# Swapping side chains on a nanobody against a thioredoxin family protein

Our target is a thioredoxin family protein from Mycoplasmatota: MSTKIKETTKSGIFPAITNDKQALVVFHQKNCGACIMLEPVLEKLVEKKDVVVYKVDIHNDMEYTREVGIQGTPTILVYEFGKLVNTLVGYRSLDQLLKAL

Our starting nanobody, numbered sequentially along its chain, is: QVQLVESGGGLVQAGGSLRLSCAASGFTLSDYAAAWFRRAPGKEREFVAAIEADGDSTFYTDSVKGRFTISRDHAKNTVSLQMNSLRPEDTAVYYCATVRDGEPDPYWGQGTRVTVSA

Backbone model:
Amino acid sequence: MSTKIKETTKSGIFPAITNDKQALVVFHQKNCGACIMLEPVLEKLVEKKDVVVYKVDIHNDMEYTREVGIQGTPTILVYEFGKLVNTLVGYRSLDQLLKAL
Amino acid sequence: QVQLVESGGGLVQAGGSLRLSCAASGFTLSDYAAAWFRRAPGKEREFVAAIEADGDSTFYTDSVKGRFTISRDHAKNTVSLQMNSLRPEDTAVYYCATVRDGEPDPYWGQGTRVTVSA
Repeated sequence: MSTKIKETTKSGIFPAITNDKQALVVFHQKNCGACIMLEPVLEKLVEKKDVVVYKVDIHNDMEYTREVGIQGTPTILVYEFGKLVNTLVGYRSLDQLLKAL
Repeated sequence: QVQLVESGGGLVQAGGSLRLSCAASGFTLSDYAAAWFRRAPGKEREFVAAIEADGDSTFYTDSVKGRFTISRDHAKNTVSLQMNSLRPEDTAVYYCATVRDGEPDPYWGQGTRVTVSA
């Protein structure tokens, strides 16, 4: 896992994300096939773009998961300097992630 | 009816090669990202290699880089994994999986067994 991809919880994201030009918060879980398929895409994304990825296992932070209103995994929240600017549900290819940033 | 069928597994000595194939029926495989995963006895399924639908970008786990190559054959509606310089630690059941943008769950094949003897 790249040093730009961090498995964490809400307390590891805020307020740090306000210093990230672009960031993704990716809600995932074990045994989620689309989440597993997304992992190599996220690794390539951080090689190509100056973006930080915060991964949240929904079972390790159920309060934050409920607070955001996550309906399924993966769910990708796109932030710019700590401001939420886009939400993507389900698997995305690298090209689709790049278009959404 | 959607199906993925893996083939090409078998017993091979260390240093040898195998080519795995994943054939799709009921859909056009090149519209999907495709990947190979493996599960060694007593272990969780792990990512091996992937190829994107829309540009043929490829991804590999570190332990197989330079030894394994994932590729597509659009005419045969297949994805293949060429495995060279095989090692005993590559012994596993290999699974093909596919997913489309925005889809919540991939389709999985049943797996093909690869055994690499010392």

Every structure and binding effect here is a computed prediction, not a laboratory measurement.

## 1. R100L

We begin in the binder's CDR3 with R100L, replacing an arginine that only grazes target Y91. The swap is predicted to weaken binding, so the starting design remains our best so far, the incumbent. The mutant cannot be placed reliably on the target, and so faint an original contact does not explain why.

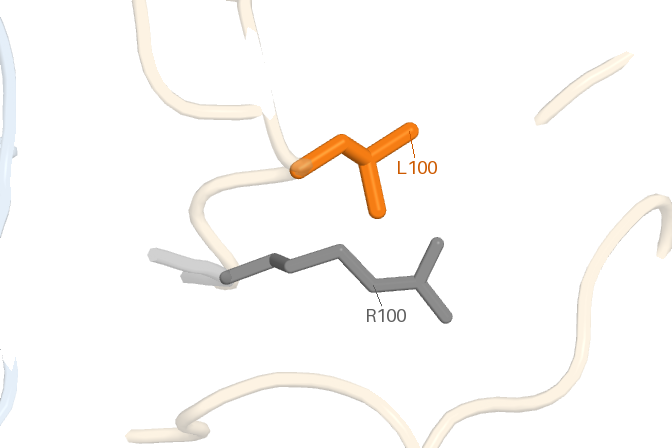
R100L, with no target residue near enough to draw; close-ups show the old side chain in gray, the new in orange and target residues in blue. Each close-up shows one of several predicted models, with close polar atoms joined by dashes; the discussion ignores those that don't recur across predictions.

## 2. E52D/E103D

Next, E52D/E103D shortens two acidic side chains. In CDR2, E52 hydrogen-bonds to target Y91 and rests against target S93, while E103 in CDR3 pairs its backbone with that of Y91. Predicted binding is about unchanged, and the incumbent stays. D52 has no lasting contact, whereas D103 keeps the backbone bond. Perhaps the E52 contacts are dispensable, though the swaps could offset each other.

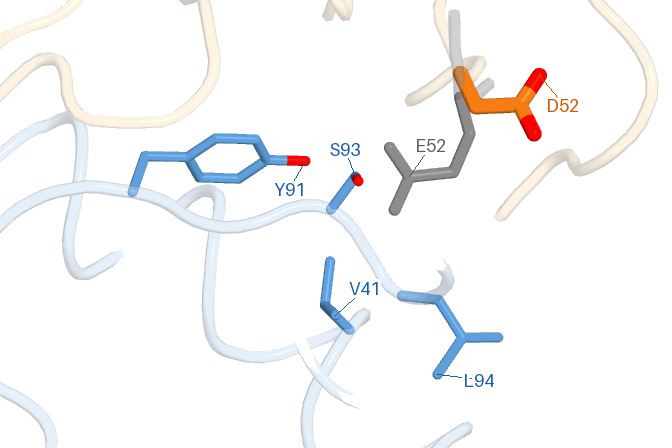
E52D, with target V41, Y91, S93 and L94.

## 3. V99Y

V99Y replaces a CDR3 valine lying against target M37 and Y91. This mutant is inferior by the score, and we drop it. No dependable binding mode emerges, plausibly because a space that suits compact, nonpolar valine cannot take a tyrosine ring.

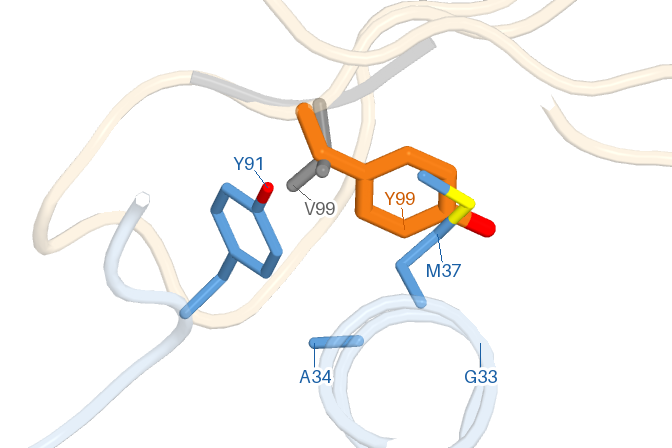
V99Y, with target G33, A34, M37 and Y91.

## 4. E103Q

E103Q turns an acid into an amide where the binder's backbone bonds to target Y91. It is predicted to strengthen binding and becomes the incumbent. Q103 makes the same bond, so the contacts do not explain the gain. With size nearly constant, losing the negative charge is the likely cause.

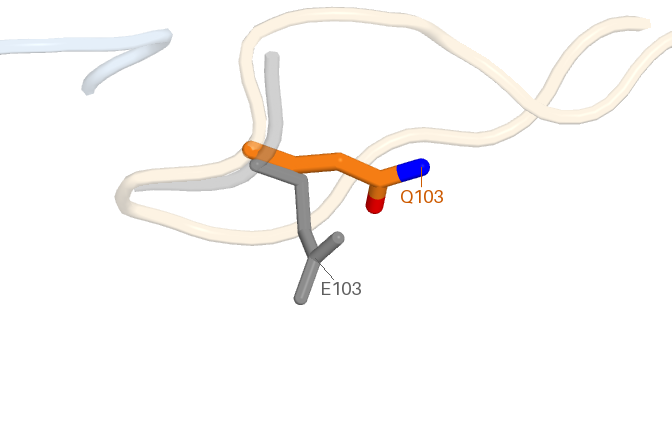
E103Q, with no target residue in drawing range.

## 5. A97F/R100M

A97F/R100M alters two CDR3 residues that just brush the target, at M37 and Y91 respectively. The pair is predicted to weaken binding greatly, and neither is kept. The modelled complex becomes uncertain. Phenylalanine may crowd the space near target M37, but we cannot separate that from the loss of arginine.

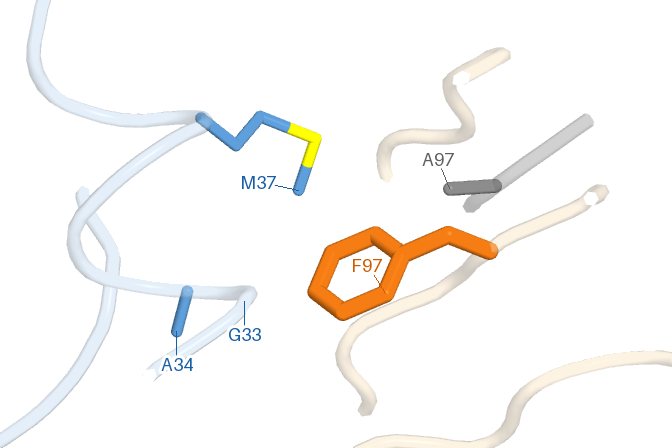
A97F, with target G33, A34 and M37.

## 6. D101P

Now consider D101P. This CDR3 aspartate hydrogen-bonds to both the backbone and side chain of target S93 and leans on target Q96. By the score, the mutant is inferior to the incumbent. It finds no convincing position on the target, probably because proline's side chain cannot make those bonds and its ring constrains the loop.

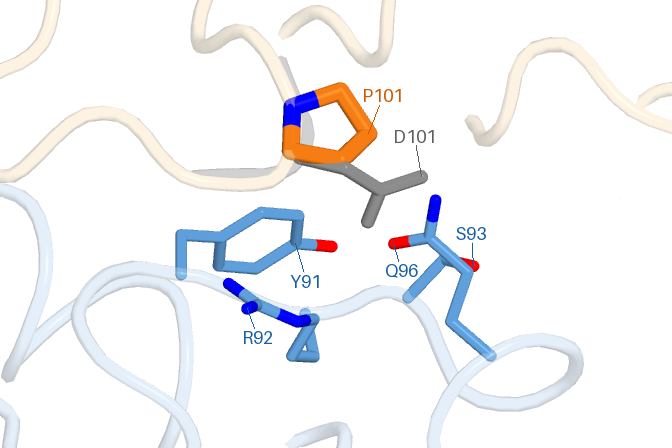
D101P, with target Y91, R92, S93 and Q96.

## 7. D101N

D101N replaces the same aspartate, the partner of target S93 and Q96. The mutant is roughly level by the score, so we keep D101. Asparagine preserves the bonds to S93 and the contact with Q96, which suggests that shape and hydrogen bonding matter more here than charge.

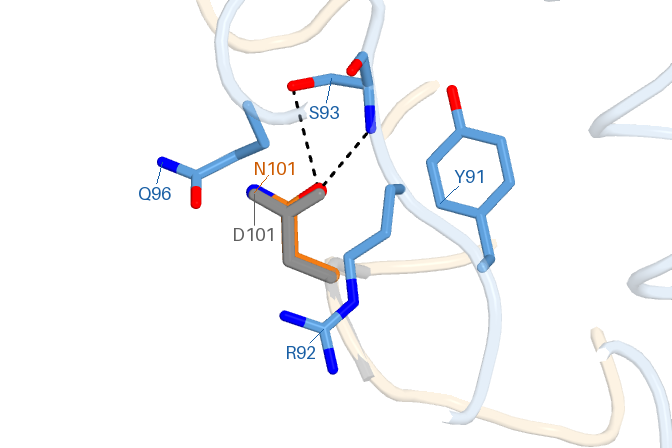
D101N, with target Y91, R92, S93 and Q96.

## 8. R100N

R100N puts a short amide in place of the arginine that skims target Y91. The result is far inferior by the score, and R100 stays. We get no trustworthy complex to inspect. Since arginine hardly meets the target, its role may be indirect, perhaps supporting the shape of CDR3.

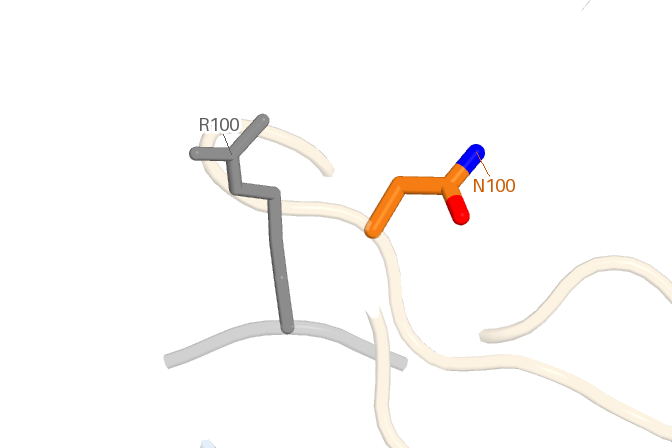
R100N, with no target residue close enough to show.

## 9. A53L

Over in CDR2, A53L enlarges an alanine that has no steady partner on the target. The mutant is superior by the score, so the incumbent now carries A53L/E103Q. L53 reaches target S93, and other contacts shift. Binder S57 gains a hydrogen bond to target K44, and framework F47 moves from target P40 to I36. Meanwhile, binder E52 loses target S93 and binder P106 loses target M37. The gain may come from leucine's reach, this wider resettling, or both.

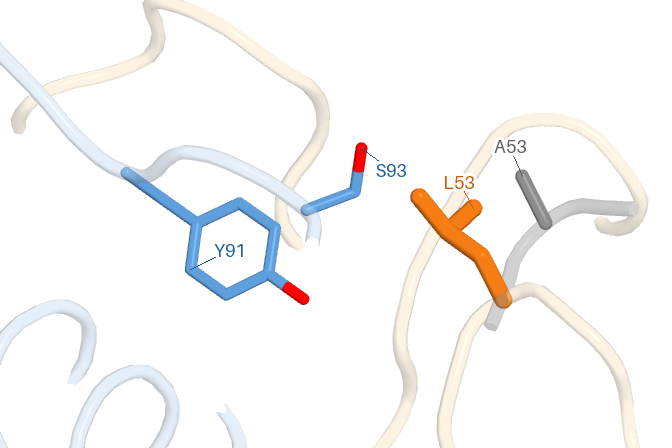
A53L, with target Y91 and S93.

## 10. Q103E

Q103E restores the original glutamate at a position whose backbone pairs with target Y91. This is predicted to weaken binding, so glutamine stays. The backbone bond again survives, supporting our inference that a neutral side chain suits this position better than an acid.

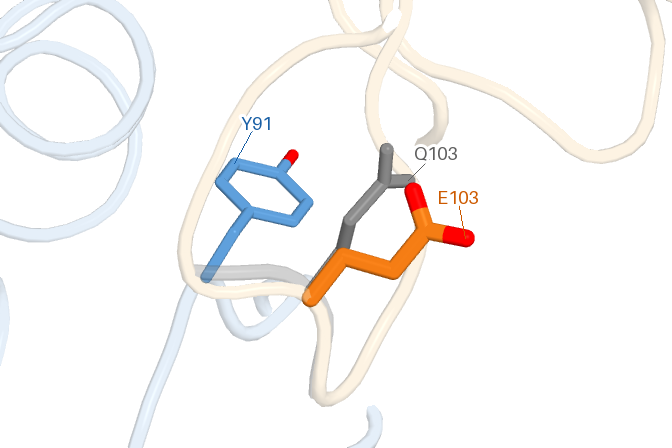
Q103E, with target Y91.

## 11. D54L

D54L makes a CDR2 aspartate hydrophobic. In the incumbent, that aspartate has no persistent target contact. By the score the mutant is far inferior, and we set it aside. L54 finds no partner either, while binder E52 loses its bond to target Y91 and binder L53 leaves target S93. Possibly a polar residue here helps position its neighbours.

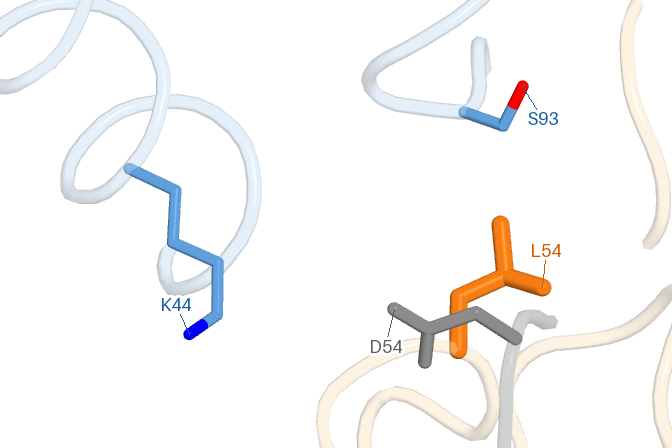
D54L, with target K44 and S93.

## 12. G102F

G102F adds a ring to a CDR3 glycine that bonds to target Y91, backbone to backbone. It is predicted to weaken binding sharply, leaving the incumbent in place. Yet F102 keeps that bond and adds contacts with target R92 and Q96. The contacts do not account for the loss; the loop may need a backbone shape that glycine adopts most easily.

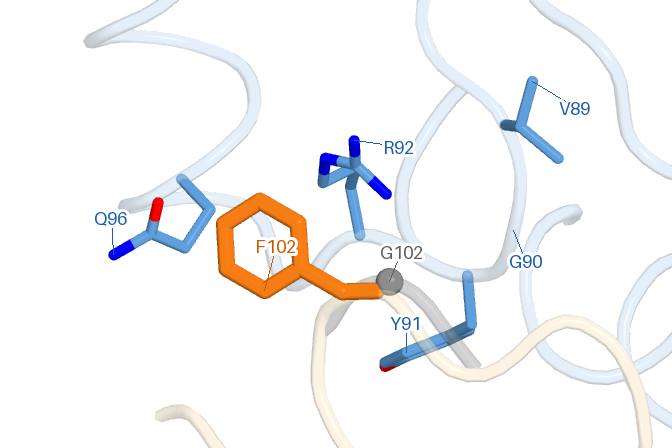
G102F, with target V89, G90, Y91, R92 and Q96.

## 13. R100Y

With R100Y, an aromatic side chain replaces the arginine at the edge of target Y91. This mutant is far inferior by the score and is not kept. Tyrosine makes the same glancing contact, so we again suspect that arginine contributes indirectly, through charge or loop shape.

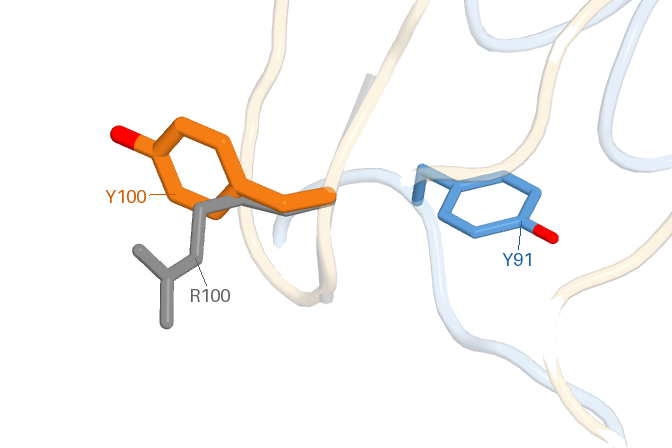
R100Y, with target Y91.

## 14. G102D

G102D puts a small acid in place of the glycine bonded to target Y91. The swap is predicted to weaken binding substantially, and glycine remains. The binder's placement is now unclear. That both an acid and an aromatic fare poorly suggests this position needs glycine's backbone freedom.

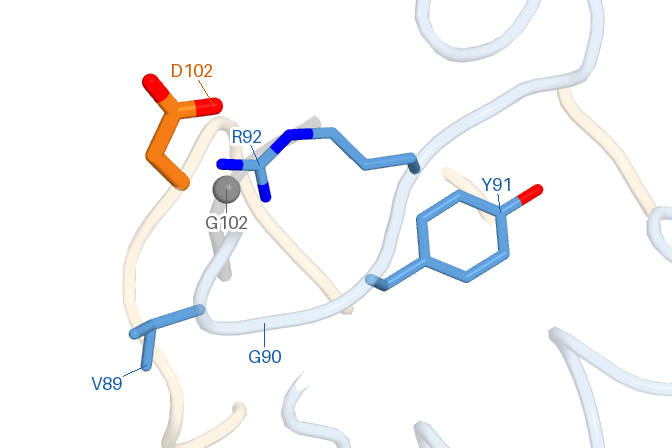
G102D, with target V89, G90, Y91 and R92.

## 15. L53Q

L53Q trades the leucine resting on target S93 for a polar residue of similar size. It is inferior by the score, so leucine stays. Q53 only grazes target Y91 and S93. Binder E52 bonds to the backbone of target L94 instead of to Y91, and binder S57 loses its bond to target K44. Leucine's nonpolar shape may seat CDR2 better.

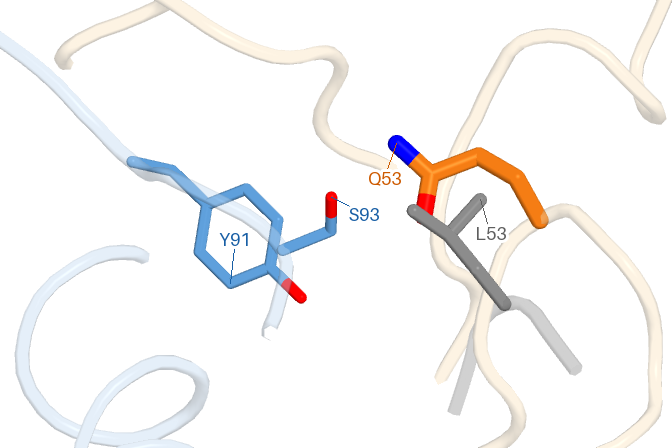
L53Q, with target Y91 and S93.

## 16. D54E/P104Y

D54E/P104Y changes both CDR2 and CDR3. D54 has no stable contact, and P104 lightly touches target A34, T73, P74 and G90. Together the swaps are predicted to strengthen binding, and both join the incumbent. Y104 lies against target G72, T73, V89 and G90. E54 meets target D95, bringing like charges close, and binder L53 loses target S93. The tyrosine's fuller packing is a tempting explanation, but neither swap is tested alone.

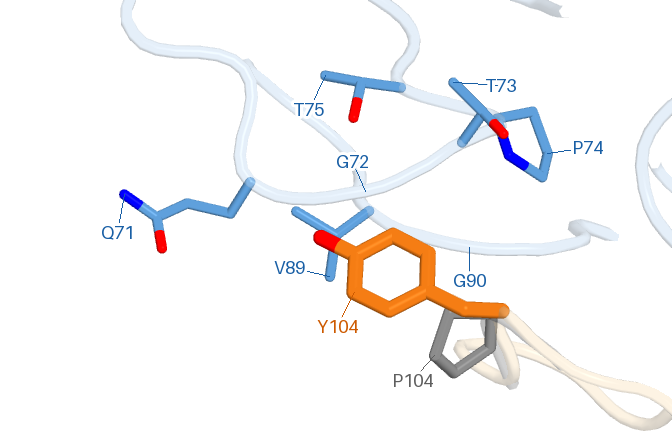
P104Y, with target Q71, G72, T73, P74, T75, V89 and G90.

## What this target wants

Our best design carries A53L/D54E/E103Q/P104Y. It is far superior to the start by the score, and its interface is confidently predicted.

Its sequence is: QVQLVESGGGLVQAGGSLRLSCAASGFTLSDYAAAWFRRAPGKEREFVAAIELEGDSTFYTDSVKGRFTISRDHAKNTVSLQMNSLRPEDTAVYYCATVRDGQYDPYWGQGTRVTVSA

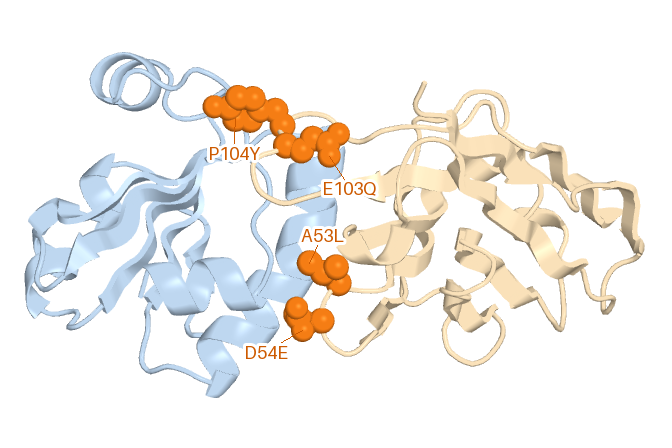
The whole final complex, with the target pale blue, the binder pale orange and side chains that differ from the start as orange spheres.

The predictions favor a CDR3 whose backbone pairs with target Y91 through positions 102 and 103, with glycine at 102 and neutral glutamine at 103. They favor compact valine at 99, against target M37 and Y91, and a short hydrogen-bonding residue, aspartate or asparagine, at 101 for target S93. Arginine is preferred at 100 despite its scant contact.

In CDR2, they favor leucine at 53 and an acid over leucine at 54. Glutamate there and tyrosine at 104 are supported only as a pair. In the final model, target K44 forms a salt bridge with binder E52 and a hydrogen bond with binder S57. The binder's A33, A35, F37, F47, F59 and P106 supply nonpolar packing on target Y91 and the helical surface from G33 to K44, though no mutant tests them.

What should we avoid? The predictions argue against tyrosine at 99, proline at 101, an acid at 103, and replacing R100 or G102, even when the new residue touches more of the target.